How does a binder cover a surface where greasy leucine and tyrosine side chains sit among small hydroxyl groups and charged glutamates? That is the problem posed by this largely helical site on a UBA domain-containing protein from Panicoideae.

Target sequence: MVMYLRHPDAASKLLSSGFSLEDCTSRAQRLFKDDNHMLYSALTLLRQNIEIRQSFMTLEESYARGYIEYELKDSGML

Starting nanobody (VHH): EVQLVESGGGLVQAGGSLRLSCAASGFTFDKYYAYWYRQAPGKEREWVAAITSGRTTYYADSVKGRFTISRDNSKNTVYLQMNSLKPEDTAVYYCNVLLLPGPDNISSYWGQGTQVTVSS

Folding the sequences together gives this model.
């Protein structure tokens, strides 16, 4: 079973918009570097929700961590 | 209480234009980010455009060059100017606003949507 899906249209769209799941992952890894539980939860939200990805990637870094914490709380994962 | 109301949707022929508005009420003027999304029947919701508090704009490839997002902070209103409309732009359009009074205080709000129908 493939652990992640490679969809040409989805990958193309993310690269064309300047936002890719890889970019989201890299930003999350940097922001939650010392908190593996938070990181796993953040990555789950980011993979599942395009709205969360777009918000997360457009926010200034000073707000991006707090935004993820807000969404985790709202979803009941905190 | 924060409320978002989208307006400006309707029926238009292909090649036409519409301007959507998202009027916010119930918050003091502060930093906010705004987003437009759309959802067609039987499809997943997709992102359309974004504008940051610093007025940097981002667009999905499918709308670049045709749509323009803008904001008027004095009216707490975000706009989506849609030109050269195509039948595939038919959808309910949703406004989403992130309020950012401080790094530890972020809130997300959604409007109820406005229907855009583009006939061929």
């Amino acid at each position: 079973m493939v652990m992640y899906l490679r969809h040409p249209d989805a990958a193309s769209k993310l690269l064309s918009s300047g936002f890719s799941l890889e970019d989201c992952t890299s930003r999350a890894q940097r922001l939650f570097k010392d908190d593996n539980h938070m990181l796993y939860s953040a990555l789950t939200l980011l993979r599942q929700n395009i709205e969360i990805r777009q918000s997360f990637m457009t926010l200034e870094e000073s707000y991006a961590r707090g935004y993820i914490e807000y969404e985790l709380k709202d979803s009941g994962m905190l | 209480e924060v409320q978002l109301v989208e307006s400006g949707g309707g029926l238009v022929q292909a090649g036409g234009s519409l301007r959507l508005s998202c009027a916010a009420s119930g918050f003091t003027f502060d930093k906010y980010y705004a987003y437009w999304y759309r959802q067609a029947p039987g499809k997943e919701r997709e992102w359309v455009a974004a504008i940051t508090s610093g007025r940097t704009t981002y667009y999905a490839d499918s709308v670049k060059g045709r749509f323009t997002i803008s904001r008027d902070n004095s009216k707490n209103t975000v706009y989506l100017q849609m030109n050269s409309l195509k039948p595939e732009d038919t959808a309910v359009y949703y406004c989403n606003v992130l309020l950012l009074p401080g790094p530890d205080n972020i809130s997300s709000y959604w409007g109820q949507g406005t229907q855009v129908t583009v006939s061929s």

Numbering runs sequentially along each chain, not by an antibody scheme. Every structure and effect described here is computed rather than measured.

## Variant 1

Would ordering Y35Q give me a better predicted binder than the starting design? Yes, a better one, and it becomes the running best. In CDR1, Y35 rests against target S55 and T58 and hydrogen-bonds to T58. Q35 bonds to target S55 instead, while binder Y33 picks up a bond to T58 and binder W47 meets target S16 and S17. Although binder K31 and W110 lose packing, the slimmer amide may let its neighbours settle better.

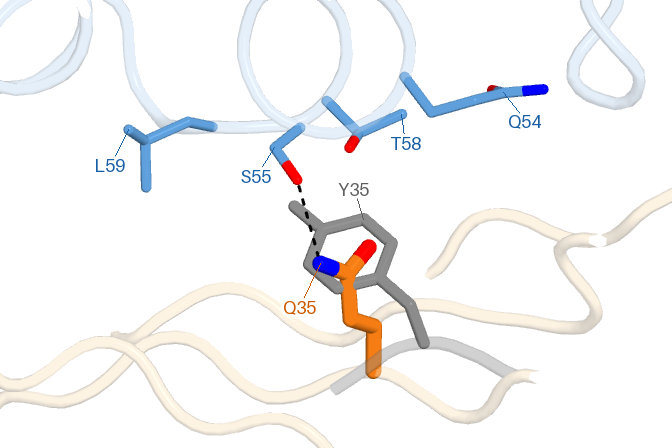
Y35Q, with the old side chain gray, the new one orange, and target Q54, S55, T58 and L59 blue. In every panel, a dashed line is a polar contact in that particular model; a bond that most other predictions lack is treated as absent in the text.

## Variant 2

Does G54N with Y58R reduce predicted affinity? Yes, it seems to fall steeply. In CDR2 of the running best, the G54 backbone hydrogen-bonds to target E60, and Y58 lies against target F19 and T58. The variant cannot be placed reliably. Losing either glycine's flexibility or the aromatic ring could be responsible.

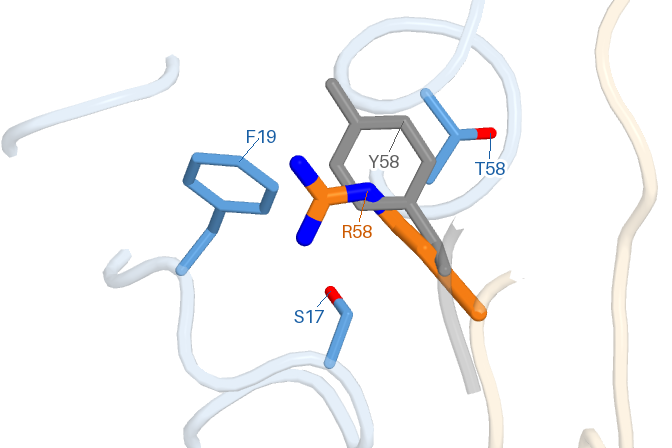
Y58R beside target S17, F19 and T58.

## Variant 3

So if I introduce T52H and Y58F, does modelled binding go down? Yes, it drops sharply. These CDR2 positions normally meet target E60 and the F19/T58 patch, respectively, but no dependable complex emerges. Phenylalanine keeps the ring, so crowding by histidine or loss of a hydroxyl may be the cause.

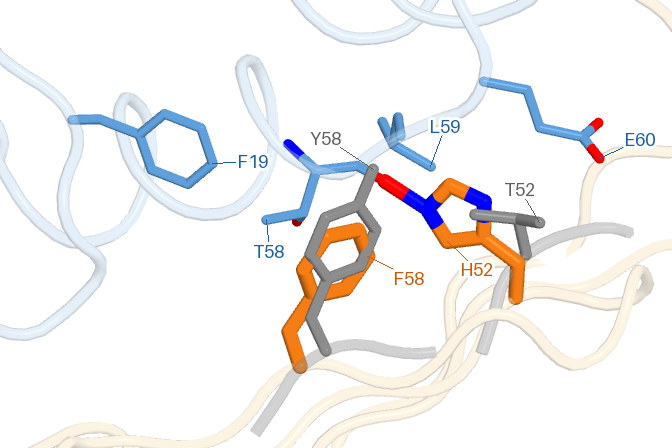
T52H and Y58F near target F19, T58 and E60.

## Variant 4

Would ordering S53R, L98V and L100I give me a better predicted binder? No, a far worse one. In CDR2, S53 only grazes target E60, whereas CDR3's L98 covers target L59 and Y67, and L100 covers target L59 and Y63. The new arrangement is uncertain. Branching nearer the backbone may spoil the leucines' fit, or arginine may be too bulky.

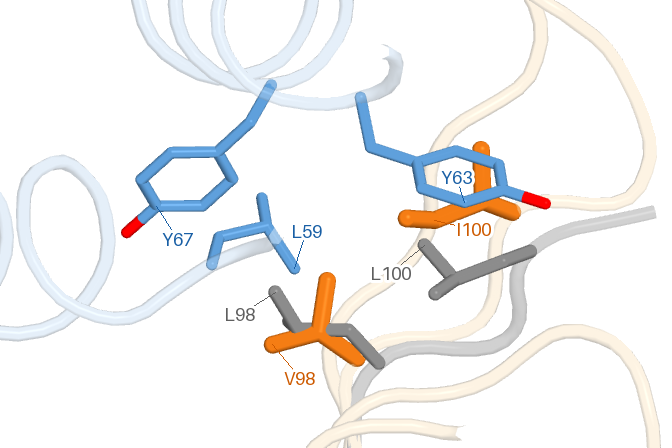
L98V and L100I laid onto the earlier pose, with target L59, Y63 and Y67.

## Variant 5

Does combining Y33S, S107E and S108V reduce computed affinity? Yes, greatly, leaving no convincing binding mode. Serine cannot supply the broad ring that binder Y33 lays on target T58 and L59, a plausible cost. However, CDR3's S107 and S108, both beside target Y70, change too.

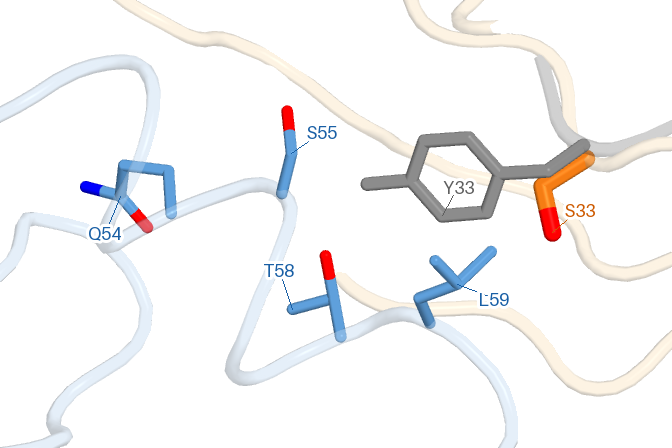
Y33S laid onto the earlier pose, with target S55, T58 and L59.

## Variant 6

If I introduce Y32W and S108K, does predicted binding go down? No, it goes up, and both substitutions join the running best. Binder K108 keeps serine's packing and backbone hydrogen bond with target Y70, and its long, positive side chain adds a salt bridge to target E71. That is the likelier source of the gain, since CDR1 position 32 makes no lasting contact either way, but neither substitution is tested alone.

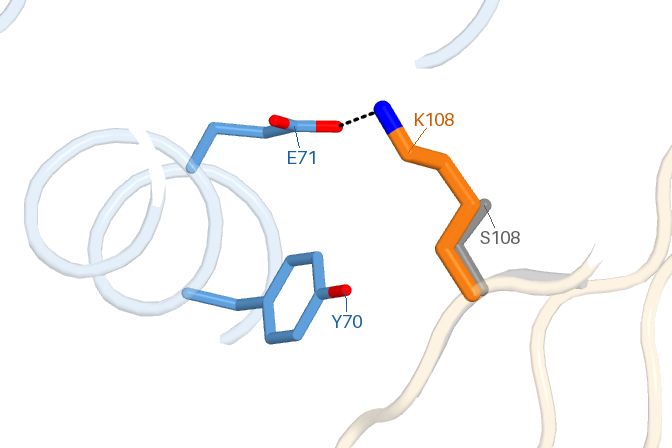
S108K beside target Y70 and E71.

## Variant 7

Would ordering Q35A, P103F and I106W give me a better predicted binder? No, a much worse one, with no trustworthy placement. Alanine cannot make binder Q35's hydrogen bond to target S55. In CDR3, P103 only skims the surface, while I106 nestles against target G66, Y67 and Y70, where tryptophan may not fit. The three effects cannot be separated.

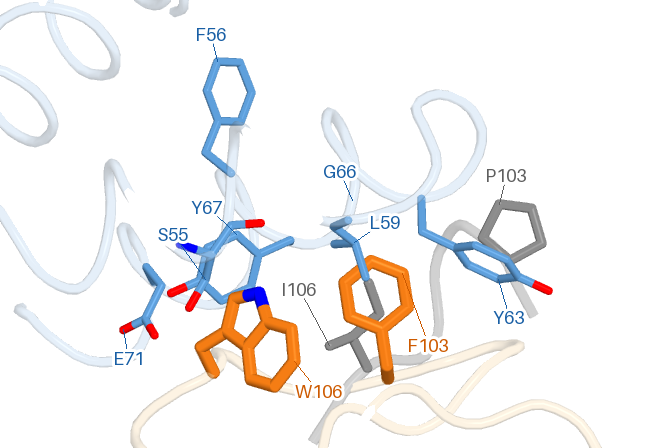
I106W and P103F laid onto the earlier pose, near target Y63, G66 and Y67.

## Variant 8

Do Y58G, P103A and S107T reduce modelled affinity? Yes, it seems to decrease markedly. Binder A103 stays as peripheral as proline, and T107 makes closer contact with target Y70. Glycine, however, gives up the packing on target F19 and T58, and binder T52 and G54 lose hold of target E60. The missing ring may help to seat all of CDR2.

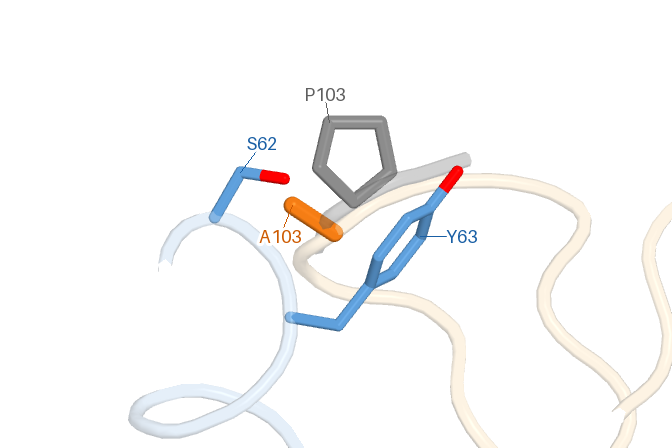
P103A near target S62 and Y63, with the old binder laid onto the new pose.

## Variant 9

So if I introduce L98G, P103V and I106F, does computed binding go down? Yes, it drops a long way. These CDR3 changes remove the leucine touching target L59 and Y67, replace a rigid proline, and enlarge the side chain facing target G66. With no reliable structure, a cavity, a looser loop and crowding all remain possible.

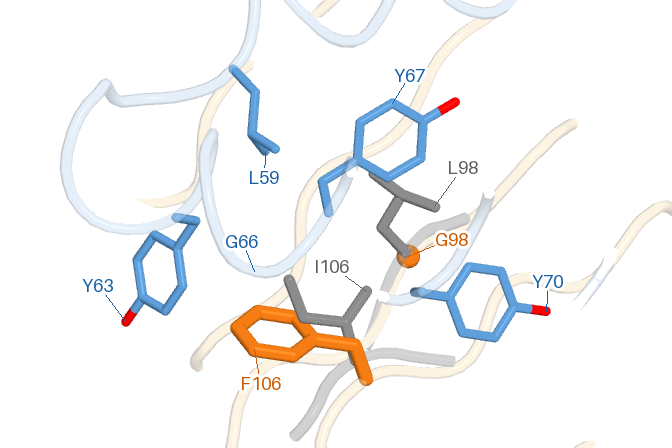
I106F and L98G laid onto the earlier pose, with target L59, G66, Y67 and Y70.

## Variant 10

Would ordering T52S, S53P and Y59F give me a better predicted binder? No, a worse one. In CDR2, S52 lacks threonine's methyl group and loses its contact with target E60. Binder P53 still brushes E60, while F59 gives up a faint touch on target S16 and S17. Lost packing or proline's backbone constraint could explain the decline.

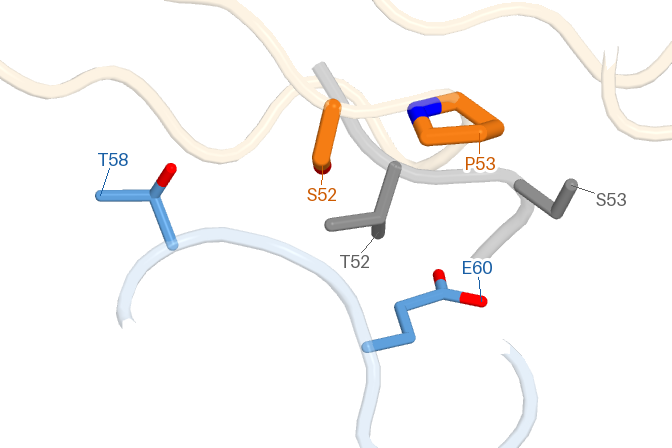
T52S and S53P beside target T58 and E60.

## Variant 11

Does G54S with L100R reduce expected affinity? Yes, severely, and the binder's position becomes uncertain. Serine may disturb the CDR2 backbone that bonds to target E60, while arginine puts a charge where leucine lay against target Y63. Either could be costly.

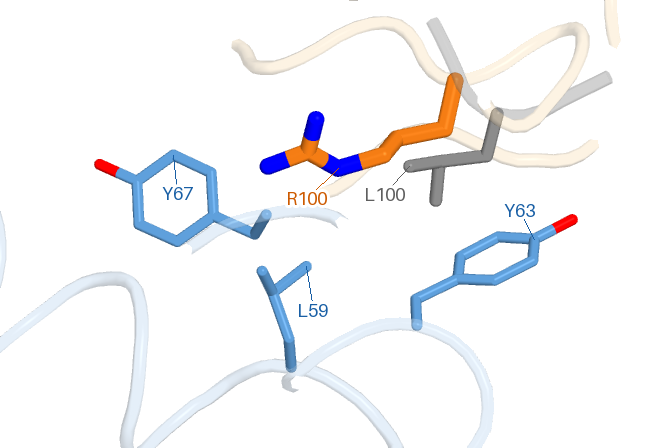
L100R near target L59, Y63 and Y67.

## Variant 12

If I introduce L98G alone, does predicted binding go down? Yes, it drops heavily. Glycine has nothing to replace leucine's contact with target L59 and Y67, and no credible complex is found. This isolated loss suggests that binder L98 is a hydrophobic anchor, and it could by itself account for variant 9.

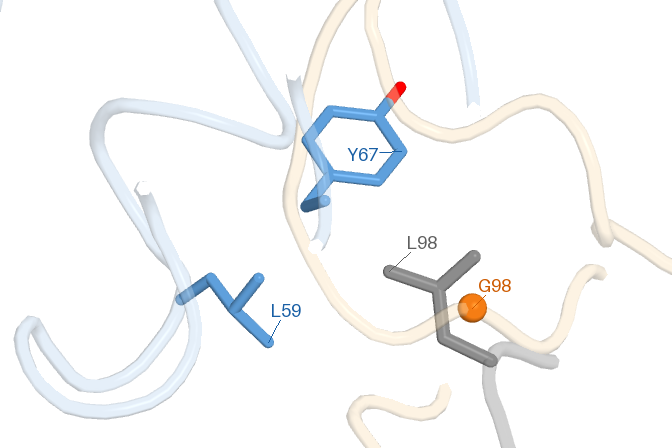
L98G laid onto the earlier pose, with target L59 and Y67.

## Variant 13

Would ordering L100V, D104R and I106Y give me a better predicted binder? No, a far worse one. Binder V100 still meets target Y63, R104 turns a like-charge approach to target E69 into a salt bridge, and Y106 adds a hydrogen bond to the backbone of target Y63. These contacts do not explain the result. Losses elsewhere, including binder Y33's bond to target T58, may contribute.

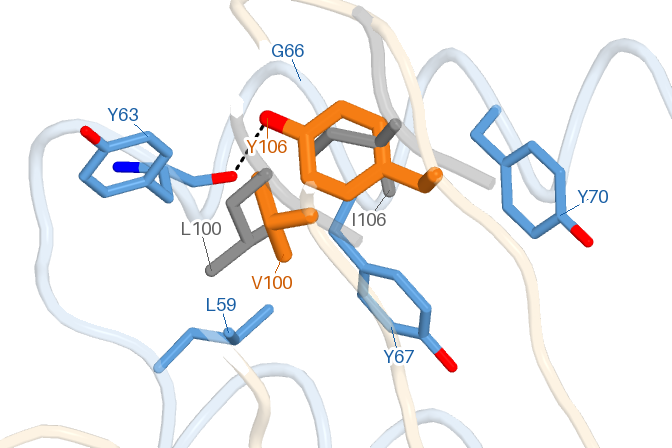
I106Y and L100V among target L59, Y63, G66, Y67 and Y70.

## Variant 14

Does K31N reduce computed affinity? No, it seems steady, and the running best keeps K31. This CDR1 lysine scarcely reaches target Y63, whereas asparagine touches it and forms a hydrogen bond. The new bond may merely replace one with water.

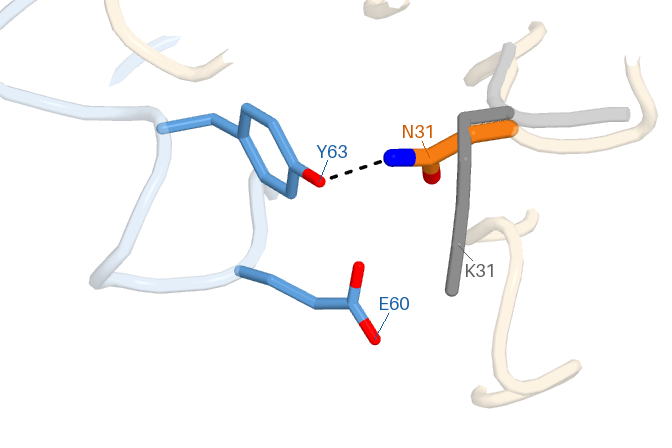
K31N beside target E60 and Y63.

## Variant 15

So if I introduce Y33R, does modelled binding go down? Yes, it falls steeply. Binder R33 retains the contact and hydrogen bond with target T58 but loses tyrosine's packing on target S55 and L59. Binder W47 and T52 also lose contacts. The ring's broad face apparently matters beyond the hydrogen bond.

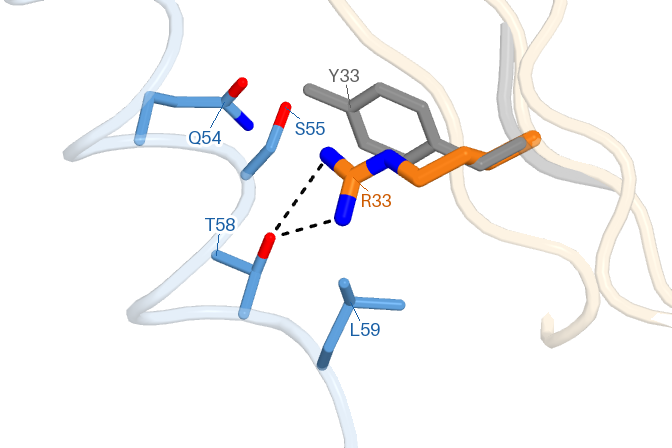
Y33R near target S55, T58 and L59, with the old binder laid onto the new pose.

## Variant 16

Would ordering G102S, P103F and D104T give me a better predicted binder? Yes, a better one, and all three CDR3 substitutions are kept. Binder F103 lies against target S62 and Y63, which proline only skimmed. Binder T104 removes a negative charge near target E69, and S102 remains marginal. Added packing and relieved repulsion may both help. P103F also appears in the much poorer variant 7, so it does not guarantee a gain.

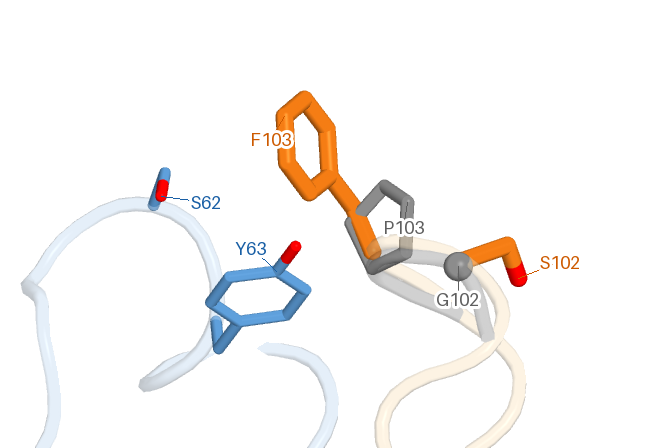
P103F and G102S beside target S62 and Y63.

## The resulting design

Variant 16 is the overall best, predicted to be far better than the start. It carries Y32W, Y35Q, G102S, P103F, D104T and S108K.

Final sequence: EVQLVESGGGLVQAGGSLRLSCAASGFTFDKWYAQWYRQAPGKEREWVAAITSGRTTYYADSVKGRFTISRDNSKNTVYLQMNSLKPEDTAVYYCNVLLLPSFTNISKYWGQGTQVTVSS

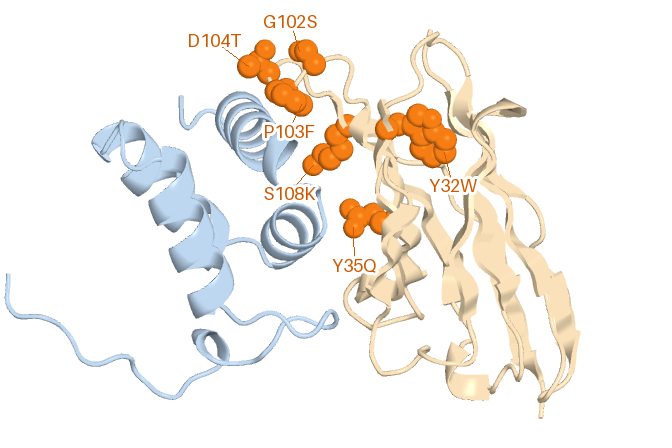
The final complex, with the target pale blue, the binder pale orange, and side chains that differ from the start as orange spheres.

## What this target wants

The predictions favor a hydrophobic centre over target L59, Y63 and Y67. Single substitutions support an aromatic ring at binder position 33 and leucine at 98. Evidence for keeping binder L100 and I106, and T52, G54 and Y58 facing target E60 and F19, comes only from combined changes.

Around that centre, they favor glutamine at binder position 35 for target S55 and, less certainly, lysine at 108 for target E71, phenylalanine at 103 for target Y63, and a neutral residue at 104. They disfavor hollowing out the centre or putting arginine into it, and every variant with a large aromatic at 106 fares poorly. Extra hydrogen bonds or salt bridges are not expected to compensate for disturbing the established fit.